How do you hold on to a protein surface that offers bare backbone, greasy side chains and charges, all side by side? Each wants a different partner, and every polar group stripped of water needs something in return. That was the problem facing a nanobody designed against a putative tRNA (cytidine(34)-2'-O)-methyltransferase from Synechocystis sp.

Here is the target: MVKLVLVNPQIPPNTGNIARTCAATGTELHLVGPLGFELGDRYLKRAGLDYWPYVDLHYHNSCEEFITHWRGQGGNLLGFSVTGTVNFWDYTYQSTDWLMMGSETDGLPQMMRDLSTQLLCIPMPHSEVRSLNLASSAAIALFEAGRQLRSLG

And the starting nanobody: QLQLVESGGGLVQAGGSLRLSCTASGFSYSAGWFRQGPGKEREFVASINWLLRSTYYADSVKGRFTISRDNAKNTLYLQMNSLKSEDTAVYYCATPPKNRVAGVRPESYDYWGKGTRVTVSS

Co-folded model of the target and the binder:
């Protein structure tokens, strides 16, 4: 199963919704601070409902701490960005891959984009809609990787 | 090397109470209690997550057991009230590795104590 990384998430309900998706799929969820909210935030707890105990959650205080962890474990680091040049459907996923999403407000920090093995995009054919909600993007990417790897079914 | 040591087990009559303690050289962002009864698989009892400031309980113990932590003493507690014969088990405390936050799944916990026996007589 691929791993999911949220770098600097800002909106508690999005993180809680993603945590629920990760619990349902057996996906490791990595949060990389600074966060835009406190981890005890009531909206974060509410969005995760009763699923938080089933989440394989990892917390990193900074991008630097996450980078050290990732380099110790290995695997391709796949950044998701509107600037990505490879459609996420066209990438061939491996079970050791890391799906990395940026903040709702600023996307991935430049340092994390530069470190990505590949930058992927979710195609947006309509110019008026520039991005999807973070929880939607995470679920779409996770299930495409899972479809290819047969890890979800 | 991380070490966890449980204490406070013993023999108690049904309806009674016990308080289990677990001392550790350090806990991750979460810790839990599990138990294994005779002829049974190890099962989740309770967990505490101080990153999310939340506690979780197995349905079988909800309302009777309370998990808590004393940060100053690096000690995890399980207050067990209204004990029943089905609570008879070896109780284990556990914590995941650094940076990991575990909940109800025993496979998410890497460090385990040796256990303390609780026997509830009718």

Every structure and outcome here was computed, with no affinity measurement behind it. Numbering runs sequentially along each chain, rather than by an antibody scheme.

At the outset, binder Asn99 and Val101 paired backbone to backbone with Tyr59 and Leu57 in a target strand. That design was our first reference, the best so far, on which variants were built and judged.

We begin with K98E, at a binder lysine that had no stable target contact. Once this swap was in the sequence, predicted affinity was essentially unchanged. The glutamate found no partner either, and binder Asn99 lost a hydrogen bond to target Glu65, apparently at little cost.

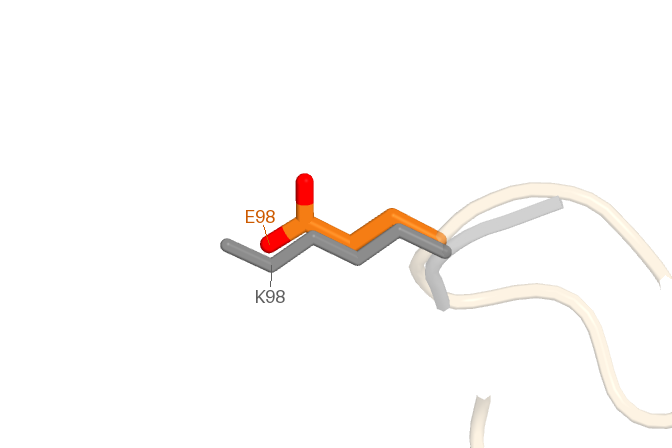
K98E, with the old side chain gray and the new one orange; target residues, blue in close-ups, are too distant to appear here. Here and below, any dashes link polar atoms that lie close in one sampled model; the description keeps to bonds found in a majority of the models.

Binder Arg100 formed a salt bridge with target Asp56 and lay against His58. When R100W went into the binder, modelled affinity held. The tryptophan touched target Glu28, His30, Leu57 and His58, hydrogen-bonding to the last, while binder Arg105 took over the salt bridge. Those gains may have offset contacts lost by binder Leu51 and Asn99. The reference stood.

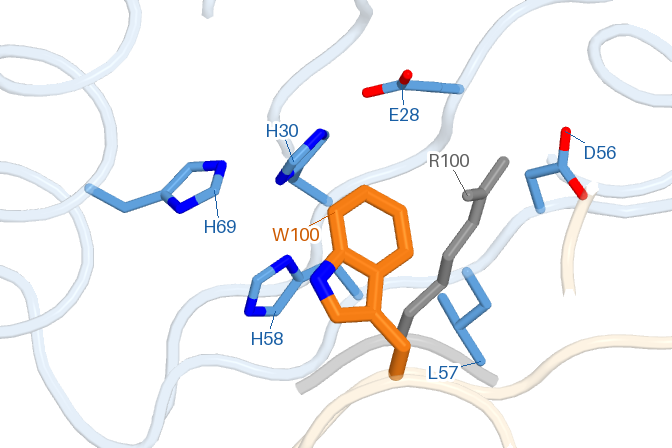
R100W among target Glu28, His30, Asp56, Leu57 and His58.

V104I enlarged a binder valine that rested on target Tyr54 and shared a backbone hydrogen bond with Pro53. Relative to the reference, this variant was predicted to bind about the same. Isoleucine kept Tyr54 but lost the bond, while binder Asn99 picked up target His60, perhaps an even trade. Valine stayed.

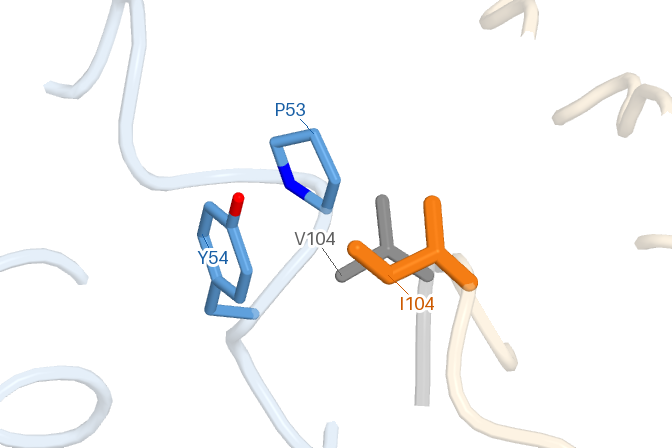
V104I beside target Pro53 and Tyr54.

S54A removed the hydroxyl from a binder serine that only grazed target Lys45. With this swap, computed binding held steady. Alanine made no lasting contact, suggesting that the hydroxyl had contributed little, and the reference was unchanged.

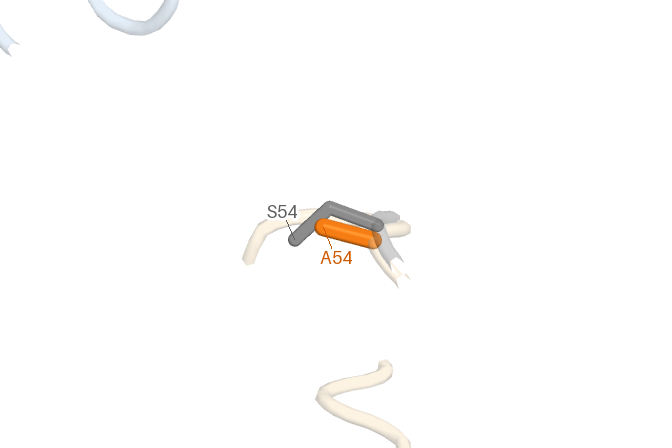
S54A, with no target residue near enough to show.

S108F put an aromatic ring where binder Ser108 had no regular partner. Once it was in, predicted affinity was higher. The phenylalanine settled against Asp56 in a target loop, plausibly covering surface beyond a serine's reach. This variant became the reference.

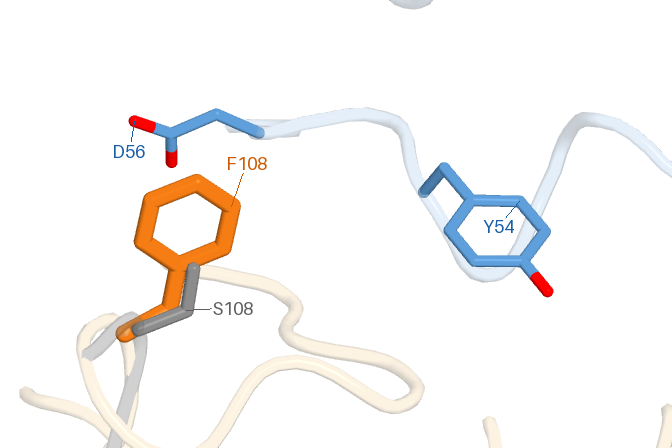
S108F near target Tyr54 and Asp56.

A102G took the methyl group off binder Ala102, which did not engage the target. With glycine put there, modelled affinity rose, and the swap was carried forward. Glycine made no stable contact itself, but binder Phe108 spread onto target Tyr54 and Val55, and binder Arg53 formed a salt bridge with target Glu38. Glycine allows unusual backbone angles, so the loop may have seated more comfortably.

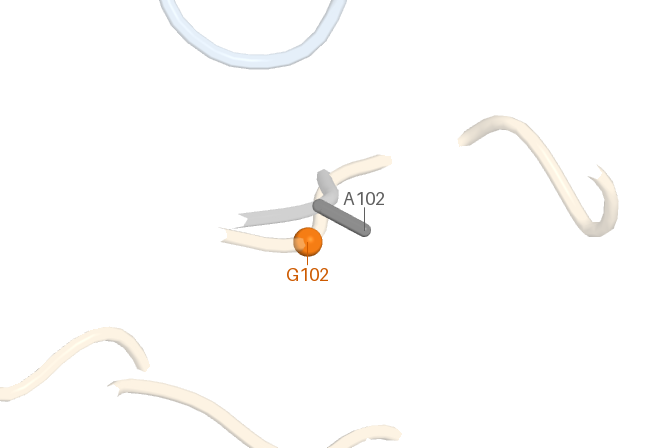
A102G, with no target residue in range.

W50L shrank binder Trp50, another residue without a steady target partner. Against the reference, it was predicted to bind slightly worse and was set aside. Leucine also stayed clear of the target, but binder Arg53 traded its Glu38 salt bridge for a bond to the target's Gly40 backbone, close to the like-charged Lys45. The tryptophan may have helped position that arginine.

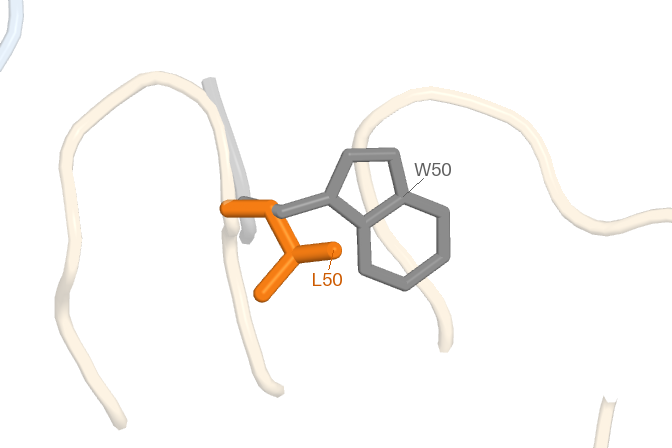
W50L, with no target residue close enough to draw.

Now consider G103S, where the binder's glycine just brushed Pro53 in a target helix. With serine, computed binding weakened. It packed against Pro53 and hydrogen-bonded to its backbone, but binder Val104 lost its hold on that proline, and binder Arg53 its backbone bond with target Lys45. The new contacts apparently did not repay the disturbance.

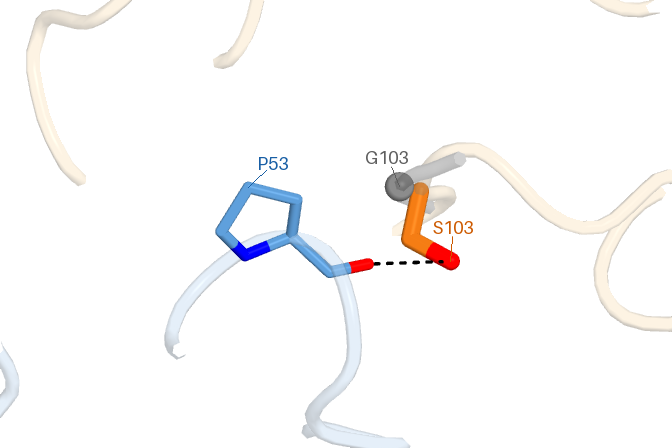
G103S next to target Pro53.

F108S removed the binder ring that now lay across target Tyr54, Val55 and Asp56. Once serine was back, predicted affinity was lower. It scarcely reached Asp56, and the binder's salt bridge to target Glu38 went too, supporting the idea that bulk here helped seat the interface.

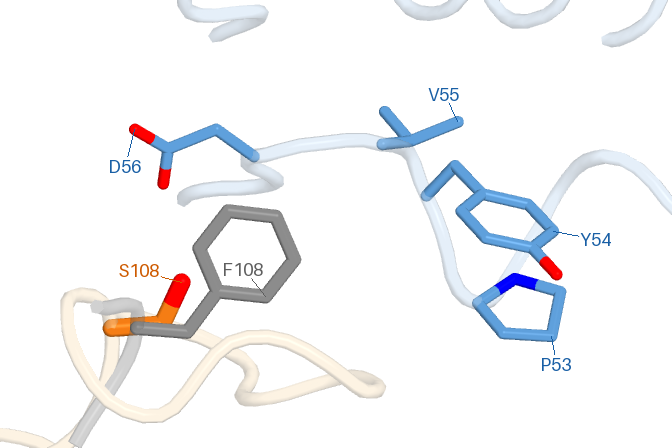
F108S with target Pro53, Tyr54, Val55 and Asp56.

R53Y/N99S changed two binder residues: Arg53, which engaged target Glu38 and Lys45, and Asn99, which engaged Tyr59, His60 and Glu65. When both swaps went in, modelled affinity fell. Tyr53 merely leaned on target Gly40. Ser99 kept the backbone pairing with Tyr59 and bonded to target His58, but dropped asparagine's other contacts. Either swap, or both, could have been responsible.

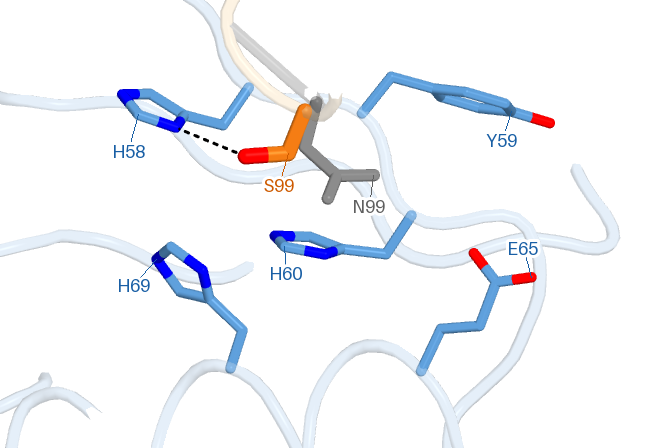
The N99S swap of R53Y/N99S, with target His58, Tyr59, His60 and Glu65.

G103W placed the largest side chain where the binder's glycine skimmed target Pro53. Relative to the reference, expected binding was about the same. Tryptophan packed against target Trp52, Pro53 and Leu57 and bonded to the backbones of Trp52 and Val55. The backbone bonds lost with serine went again, but broader contact may have compensated. Glycine stayed.

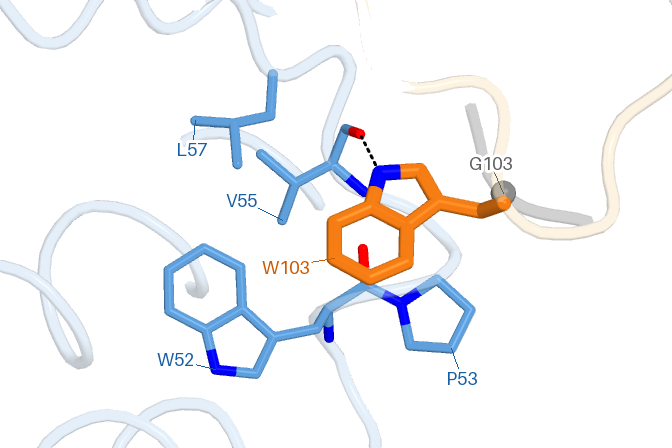
G103W among target Trp52, Pro53, Val55 and Leu57.

R100Y returned to the binder arginine that paired with target Asp56 and rested on His58. With tyrosine, predicted binding weakened sharply. No reliable bound arrangement emerged, so there were no new contacts to interpret. Losing the charge cannot be the whole explanation, since tryptophan had been tolerated in an earlier reference.

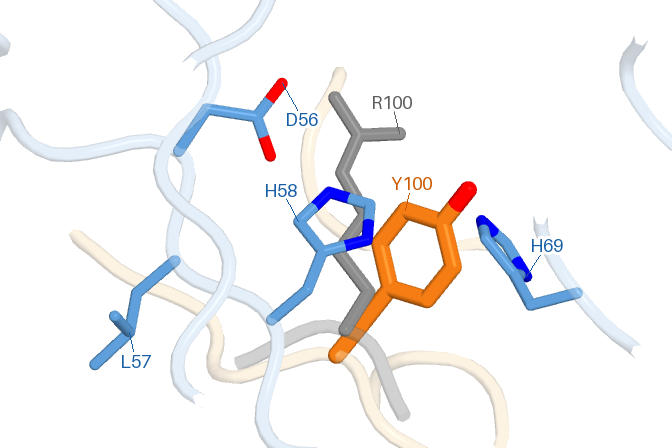
R100Y with target Asp56, Leu57, His58 and His69.

G103I brought a branched side chain to the binder glycine bordering target Pro53. Once it was in place, computed affinity was lower. Isoleucine touched only Pro53, while binder Val104 lost its backbone bond there and binder Phe108 left target Tyr54. Like serine, it seemed to disturb more than it supplied.

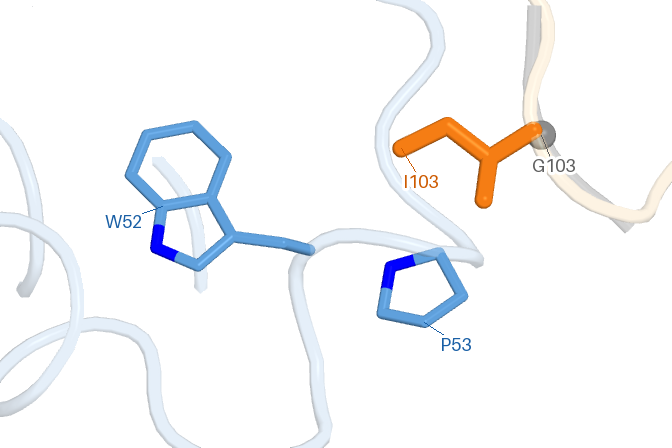
G103I beside target Trp52 and Pro53.

F108L exchanged the binder ring covering target Tyr54, Val55 and Asp56 for an aliphatic group. When leucine went in, modelled affinity held. It touched only Asp56, though binder Leu51, Arg100 and Arg105 gained hydrogen bonds as Asn99 lost some contact. Hydrophobic bulk may therefore have mattered more than aromaticity. The reference kept phenylalanine.

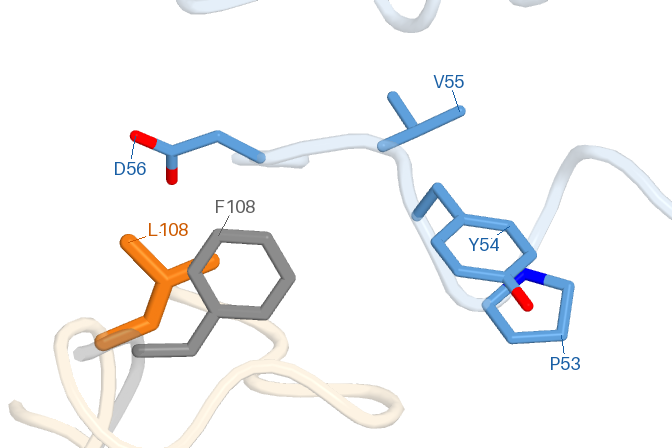
F108L near target Pro53, Tyr54, Val55 and Asp56.

S28G/S54A replaced two binder serines, neither in steady contact with the target. Compared with the reference, the pair was predicted to bind better, and both were kept. Neither new residue gained a partner, so contacts did not explain the gain. S54A had been neutral in an earlier background, but S28G was never tried alone, so the credit stays with the pair.

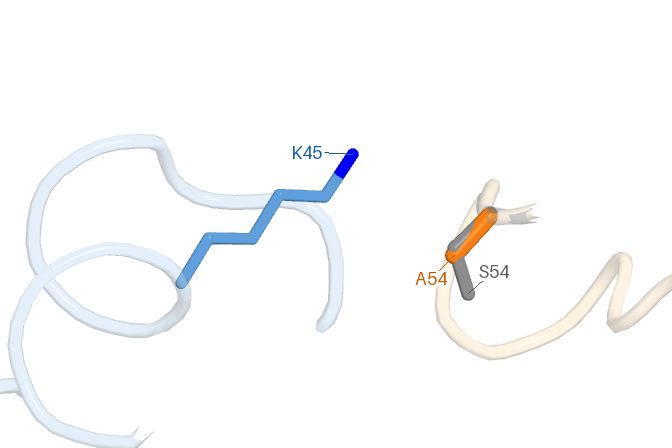
The S54A swap of S28G/S54A, with target Lys45.

K98E then came up in this new reference, where binder Lys98 still lacked a target partner. With glutamate, computed binding again held steady. It only brushed target His69, apparently too lightly to matter, and lysine stayed.

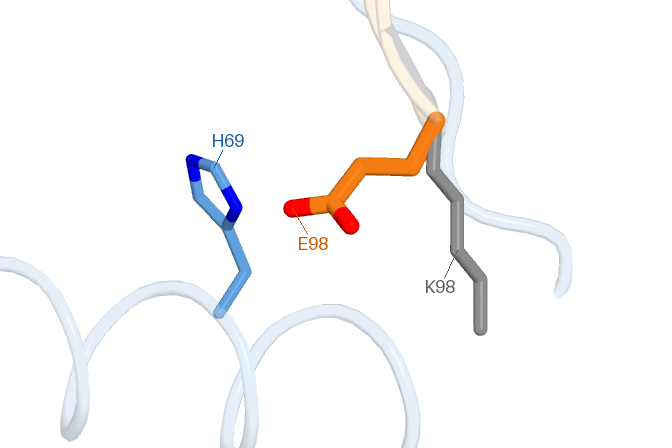
K98E near target His69.

The best design overall thus carried S28G/S54A/A102G/S108F. It was predicted to bind far better than the start, with a confidently modelled interface.

Its sequence was: QLQLVESGGGLVQAGGSLRLSCTASGFGYSAGWFRQGPGKEREFVASINWLLRATYYADSVKGRFTISRDNAKNTLYLQMNSLKSEDTAVYYCATPPKNRVGGVRPEFYDYWGKGTRVTVSS

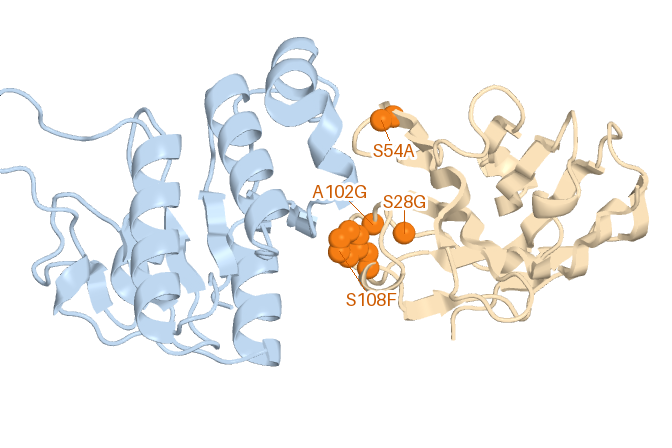
The whole final complex, with the target pale blue, the binder pale orange and side chains that differ from the start as orange spheres.

So what did this target want? The predictions favored a binder loop running along the target strand, with Asn99 and Val101 pairing to its backbone and Arg100 reaching target Asp56. They favored an aliphatic residue at binder position 104 against target Tyr54, glycine at 102, and a sizeable hydrophobe, phenylalanine or leucine, at 108. Around that core, binder Tyr29, Leu51, Leu52 and Tyr56 supplied packing, though none was varied, and Arg53 supplied a positive charge for target Glu38. Gly28 and Ala54 were favored together, for reasons unseen.

The predictions argued against tyrosine at binder position 100 above all, and also against serine at 108, serine or isoleucine at 103, the R53Y/N99S pair and, mildly, leucine at 50. Extra contacts often came with losses elsewhere, so when you judge a swap here, look at what its neighbors give up.